# Minibinder mutations against PTS cellobiose transporter subunit IIA

Target, PTS cellobiose transporter subunit IIA from Bacillota: MDGLELACFQLISKAGAAKSLCFESLKYANEKQFTVAREKISEAKEIFIEAHTVHSQLITKEAQGDSTTVTLLLLHAEDQLMSAETTRDLIVQMITMYEKIYELEH

Starting binder: SSLPVAKARGLVDSLEDLVELGIGQGPEIAAAIQILLDMAEEQLKKWKAEVDDPADKKVIEDLEEQIEDLREALQ

Here is the predicted structure of the unmutated complex.
């Protein structure tokens, strides 16, 4: 597996894992377990940091004049990372809303 | 307007922003936001019962209608 293919698979894998943790977080928030929910978000954020490290290496390589061939795999990897980041941001806002409404009940 | 009315406006405003961001984000996100809308609707019913002023009741009723519009926007 060449370096570009490896980077794309790492981005896809990390984006998927982080997104899964975000949905797991939402499940715990729905069950009123807000501390566990926020721990899951923190785990997801650590994986996003790892994904951005991989992504930054691709950007640095292109800036140094090493052209990256655009492939369907690369486009998919970029799409998956963006999708996971959007999901994270929405879920964090939803957890905040769940907690606020829960406090109104109690 | 009363304190329950101010709280109801703030809650629905926050949900409007969330719905706008959530449109087109897939069925799992839409389902989670629908749960929030259900919770908010129940809270609005409680606040409506706490106010006596017919004008305040009318404001809360308008907000309940806005929640229904938000449900439709997610579908």
């Amino acid at each position: 597996m060449d370096g570009l293919e490896l980077a794309c698979f790492q981005l896809i894998s990390k984006a998927g894992a982080a997104k899964s943790l975000c949905f797991e977080s939402l499940k715990y928030a729905n069950e009123k377990q807000f501390t566990v929910a926020r721990e899951k978000i923190s785990e997801a954020k650590e994986i996003f940091i790892e994904a951005h490290t991989v992504h930054s290496q691709l950007i640095t390589k292109e800036a140094q004049g090493d052209s990256t061939t655009v492939t369907l795999l690369l486009l998919h990897a970029e799409d998956q990372l963006m999708s996971a980041e959007t999901t994270r941001d929405l879920i964090v806002q939803m957890i905040t809303m769940y907690e606020k409404i829960y406090e109104l009940e109690h | 307007s009363s304190l329950p009315v101010a709280k109801a406006r703030g809650l629905v405003d926050s949900l409007e922003d969330l719905v706008e961001l959530g449109i087109g984000q897939g069925p799992e996100i839409a389902a989670a936001i629908q749960i929030l809308l259900d919770m908010a609707e129940e809270q609005l019913k409680k606040w409506k019962a706490e106010v006596d002023d017919p004008a305040d009741k009318k404001v809360i009723e308008d907000l309940e209608e806005q929640i229904e519009d938000l449900r439709e926007a997610l579908q």

All structures and binding effects here are computed, not measured.

## E28W + L36Y

In helix 2 of the binder, E28 touches target F23, and L36 sits against target M94, M97 and Y98. In our computational screen, E28W + L36Y is predicted to weaken binding sharply. No reliable pose emerges, perhaps because a ring crowds the space that leucine fills. The starting design remains the running best.

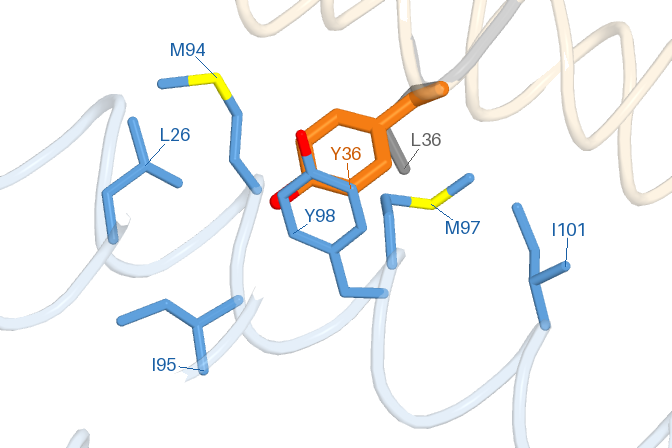
L36Y laid onto the earlier pose, with the old side chain gray, the new one orange, and target residues including M94, M97 and Y98 blue. Each close-up shows one of several predicted models, with close polar atoms joined by dashes; a bond that most other predictions lack is treated as absent in the text.

## L18V + I29V + W47Y

L18 in helix 1 touches target M94. In helix 2, I29 meets target F23, I91 and M94, and W47 meets target L104. With these mutations, predicted affinity stays about where it was. V18 keeps its partner, V29 touches target F23 and L90, and Y47 only grazes target L104. Slightly smaller side chains seem tolerable, but none is kept.

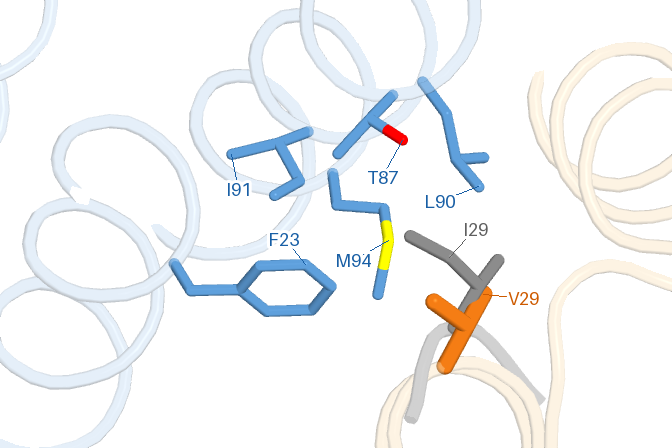
I29V with target F23, L90, I91 and M94.

## E28Q + I29L

Both binder residues rest on target F23. E28Q + I29L: a worse binder, by prediction. The pose is uncertain and the pair is dropped. Leucine branches differently from isoleucine and may fit less well, though E28Q could also be responsible.

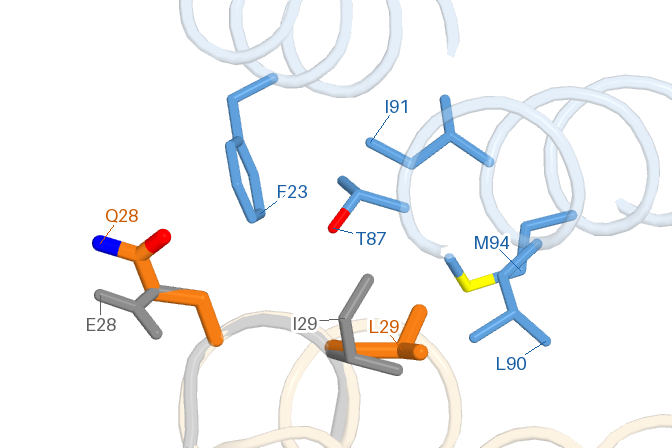
E28Q + I29L laid onto the earlier pose, with target F23, I91 and M94.

## K7R + S14E

In helix 1, K7 has no steady contact and S14 touches target M97. Following K7R + S14E, the binder is expected to bind far more tightly. E14 keeps that contact and forms a salt bridge with target K100, while R7 brushes target L104. The new charge pair is the likeliest cause, and the gain comes despite binder E42 nearing the like-charged target E105. This becomes the running best.

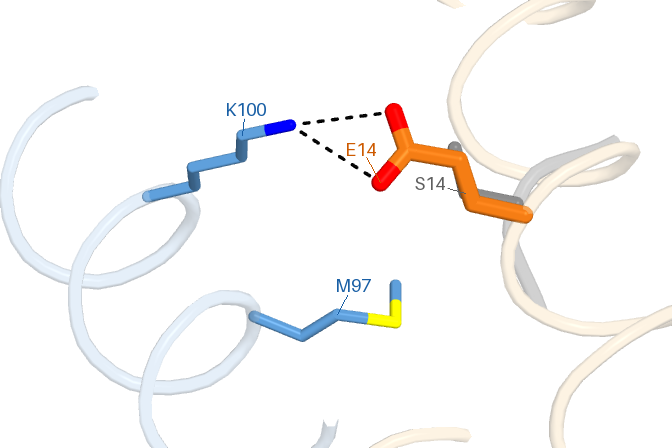
S14E with target M97 and K100.

## L21R + M39D

L21 lies on target L90, and M39 on target Y98 and I101. Per the model, L21R + M39D probably impairs recognition severely. No dependable pose is found, and neither mutation is kept. Both put a charge against nonpolar surface, which may be costly, but their effects cannot be separated.

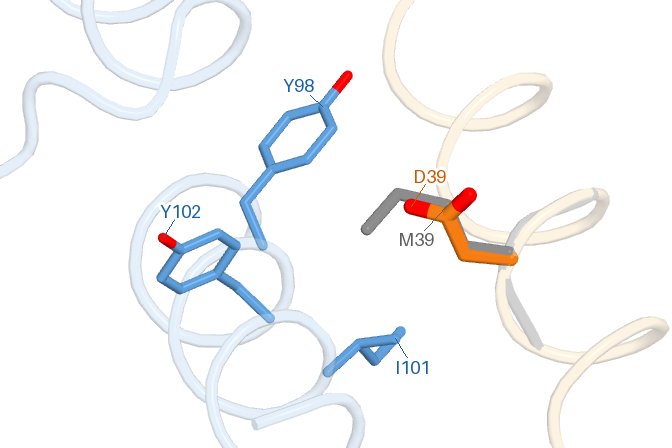
M39D laid onto the earlier pose, with target Y98, I101 and Y102.

## E14D + L18M + L21F

In helix 1, E14 pairs with target K100, while L18 and L21 touch target M94 and L90. With these changes, the binder is predicted to bind less readily. D14 keeps the salt bridge and M18 spreads across target Q93, M94 and M97, but F21 hardly reaches target L90. The contacts do not clearly explain the loss. The running best stands.

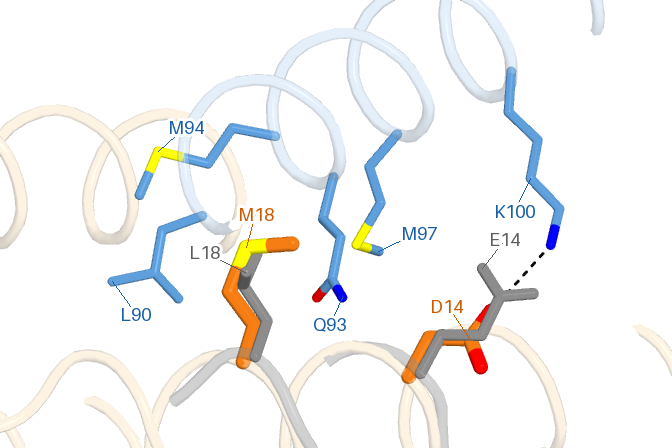
E14D + L18M with target Q93, M94, M97 and K100.

## E14W + W47I

E14 bridges to target K100, and W47 rests on target L104. In our screen, E14W + W47I is predicted to weaken binding greatly. W14 lies on target T96 and M97 but cannot form a salt bridge. Binder I47 has no steady contact, and binder Q43 also leaves target L104. Both losses probably matter, and the design is set aside.

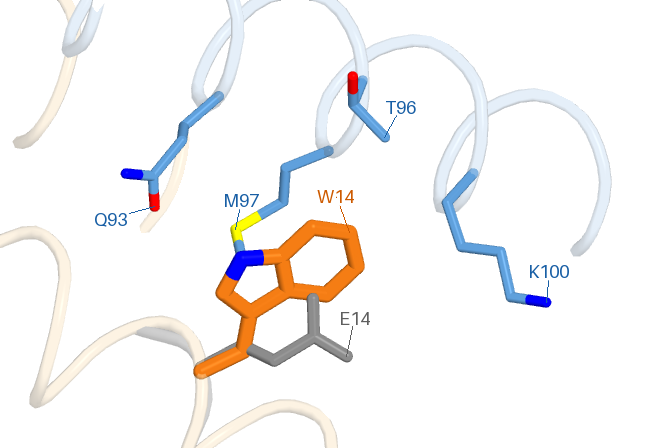
E14W with target T96, M97 and K100.

## E14D + L18F + L21V + E28R

These binder positions face target K100, M94, L90 and F23, respectively. With all four mutations, computed affinity falls steeply. F18 covers target Q93, M94 and M97, and V21 and R28 keep their partners. However, D14 makes no salt bridge here, and binder I33 loses target M94. The bulky F18 may shift the helices. Nothing carries forward.

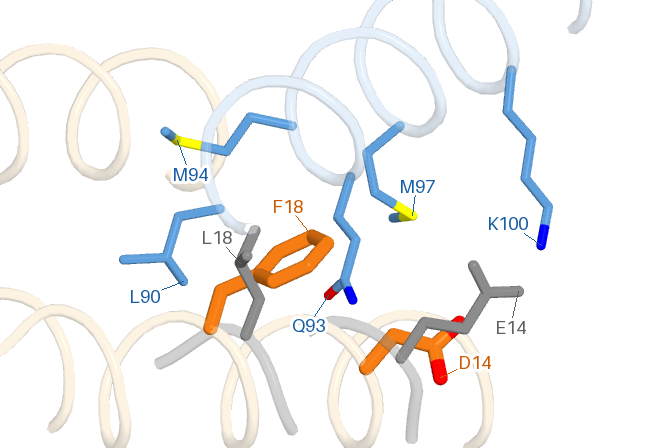
E14D + L18F with target Q93, M94, M97 and K100.

## E14Q + K46N

E14 pairs with target K100, while K46 in helix 2 grazes target E105. E14Q + K46N: a much worse binder in the model. No trustworthy pose results, and both are discarded. Glutamine has glutamate's shape without its charge, which suggests the charge matters, although K46N also removes one.

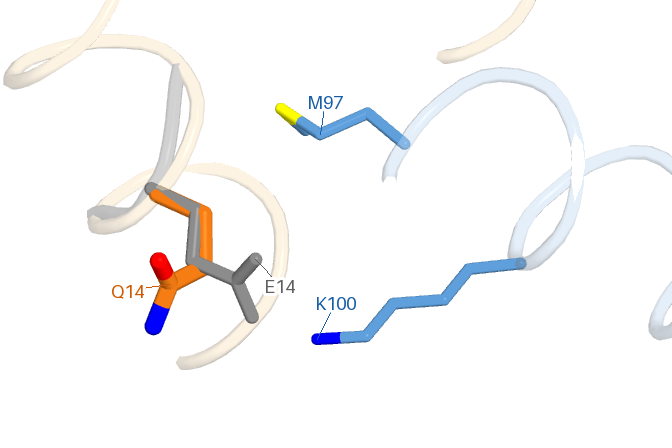
E14Q laid onto the earlier pose, with target M97 and K100.

## L15F + L21F + E28R + I35T

Binder L15, L21, E28 and I35 touch target M97, L90, F23 and Y98, respectively. Following these mutations, the binder is expected to bind more tightly. F15 spans target M97 and I101, and F21 reaches target T86, D89 and L90. R28 stays on target F23, while T35 skims target N30 and Y98. Broader aromatic packing may explain the gain, though L21F and E28R also appear in weaker designs. All four enter the new running best.

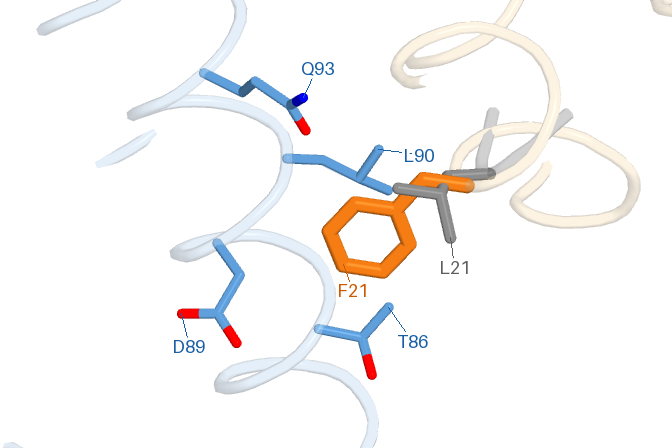
L21F with target T86, D89, L90 and Q93.

## F15L + I29K + W47Y

F15 covers target M97 and I101, I29 touches target F23 and L90, and W47 meets target L104. Per the model, this combination probably damages recognition badly. It yields no reliable pose and is dropped. Leucine at 15 and tyrosine at 47 were tolerated earlier, so suspicion falls on placing lysine against a hydrophobic patch.

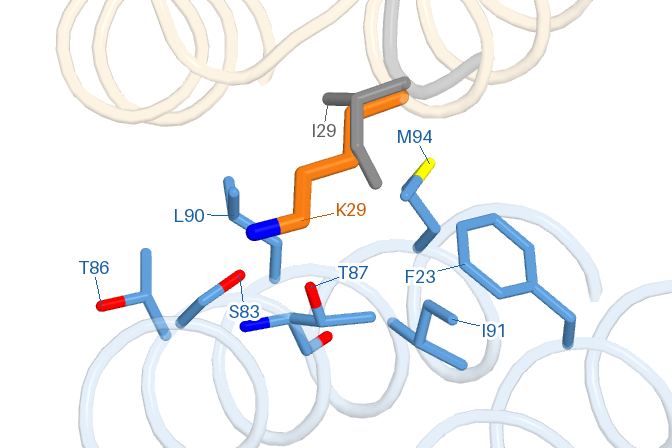
I29K laid onto the earlier pose, with target F23, L90, I91 and M94.

## F15Y + I29A + K46A

F15 and I29 sit on nonpolar target side chains, and K46 lies just within reach of target E105. Once mutated, the binder is predicted to bind far less readily. Its pose is unresolved, and the running best holds. Alanine may leave a gap beside target F23, and the tyrosine hydroxyl may lack a partner.

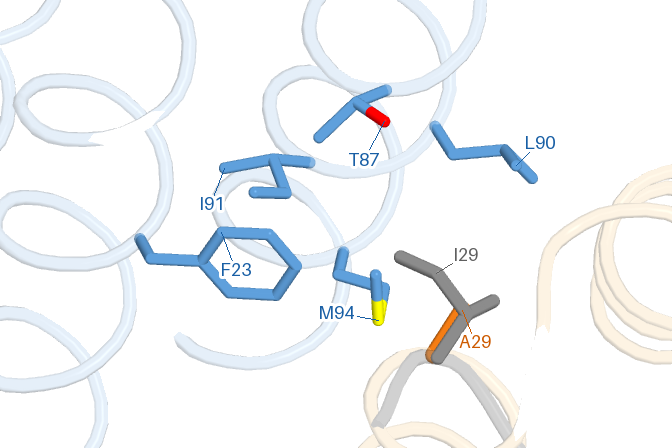
I29A laid onto the earlier pose, with target F23, L90, I91 and M94.

## V12I + F21A + M39D

V12 in helix 1 has no steady contact, F21 lies on target T86, D89 and L90, and M39 on target Y98 and I101. In our screen, these mutations are predicted to leave binding essentially unchanged. I12 stays off the target, A21 grazes target L90, and D39 retains target I101. A new salt bridge from binder K46 to target E105 may offset the lost packing. The design is not kept, but suggests that neither F21 nor M39 is essential.

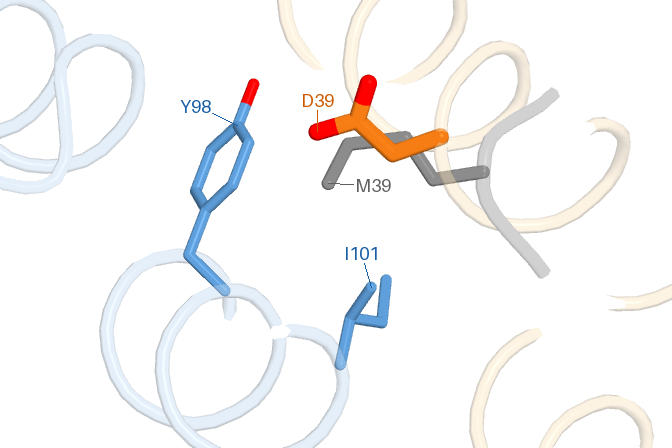
M39D with target Y98 and I101.

## F15L + A32L

F15 touches target M97 and I101, and A32 in helix 2 touches target M94. With F15L + A32L, predicted affinity drops heavily. The binder adopts a different pose, with L15 on target I12 and L32 on target E5. Since earlier designs accommodate L15, the original site probably lacks room for leucine at 32. Neither mutation is retained.

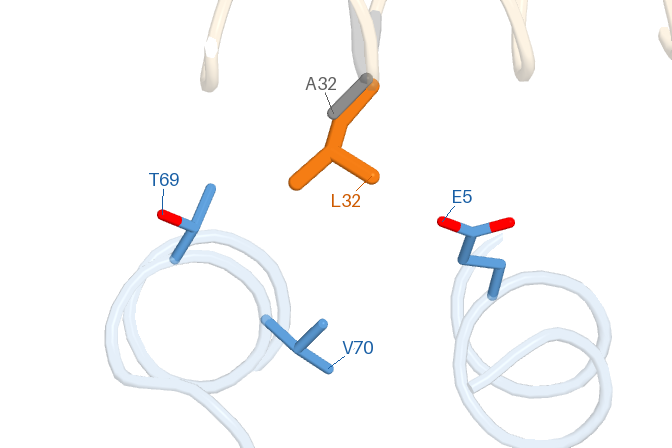
A32L with the old binder laid onto the new pose, beside target E5, T69 and V70.

## F15N + L18F + L36I

Together, binder F15, L18 and L36 cover target Q93, M94, M97, Y98 and I101. F15N + L18F + L36I: a far worse binder, as modelled. No convincing pose appears, and the running best stays. Adding polarity at 15, bulk at 18 and different branching at 36 could each disturb this central packing.

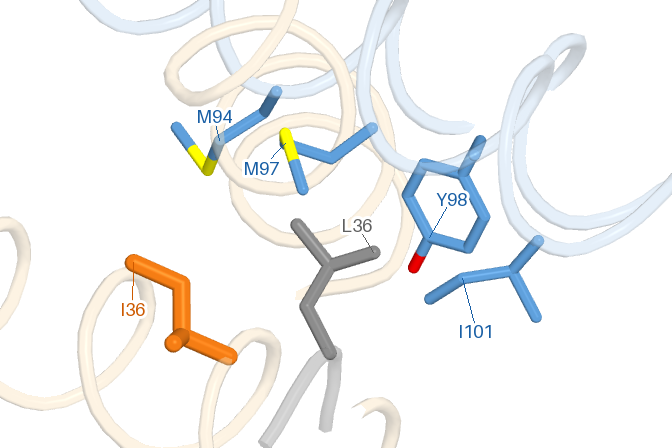
L36I laid onto the earlier pose, with target M94, M97, Y98 and I101.

## L11A + Q25E

L11 in helix 1 lightly touches target M97 and I101, and Q25 in the loop rests on target L90. Following L11A + Q25E, the binder is expected to bind less tightly. A11 grazes only target M97, and E25 keeps its partner. Helix 2 gains contacts, but binder F15 loses target I101 and binder F21 loses target D89 and L90. Helix 1 may be seated less well, and the pair is dropped.

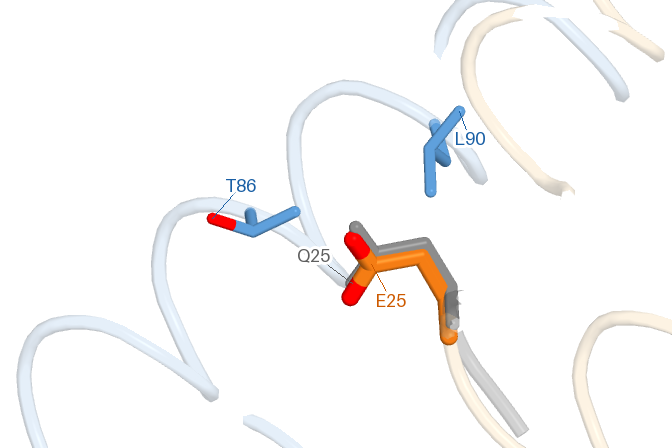
Q25E with target T86 and L90.

## E14D + F21E + W47F

E14 touches target M97 and pairs with target K100, F21 lies on target T86, D89 and L90, and W47 rests on target L104. Per the model, these mutations probably enhance recognition. D14 preserves the salt bridge, F47 stays on target L104, and E21 trades its packing for a hydrogen bond to target Q93. That bond may help, though no design isolates it. All three are kept.

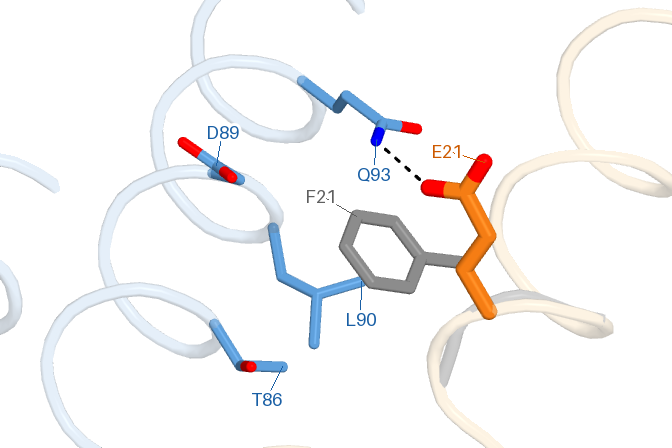
F21E with target T86, D89, L90 and Q93.

## What the target favors

This last design is the overall best. It carries K7R + S14D + L15F + L21E + E28R + I35T + W47F, has a confidently modelled interface, and is predicted to bind far better than the start.

Final binder: SSLPVARARGLVDDFEDLVEEGIGQGPRIAAAIQTLLDMAEEQLKKFKAEVDDPADKKVIEDLEEQIEDLREALQ

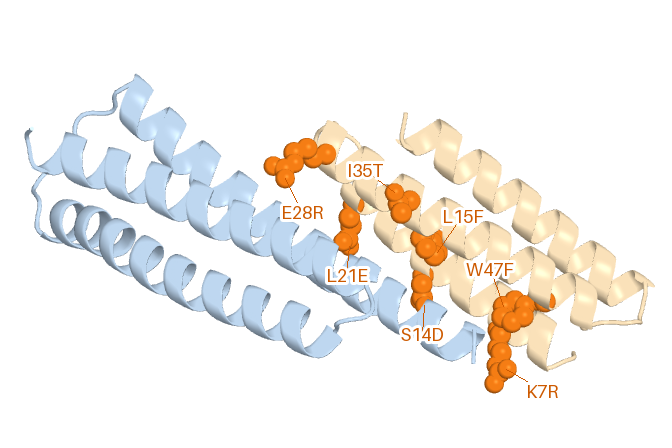
The final complex, with the target pale blue, the binder pale orange, and side chains that differ from the start as orange spheres.

The predictions favor hydrophobic cover over target M94, M97, Y98 and I101, supplied by binder F15, L18, I33, L36 and M39, with a small residue at 32. They also favor isoleucine or valine at 29 against target F23, and an aromatic residue at 47 against target L104.

Around that core, they favor an acidic residue at binder position 14 paired with target K100. Position 21 is more permissive, with glutamate reaching target Q93 in the best design.

The predictions argue against removing the charge at 14, enlarging 32, placing lysine or alanine at 29, or putting rings at 18 or 36. Every design combines mutations, so each single-position preference remains an inference.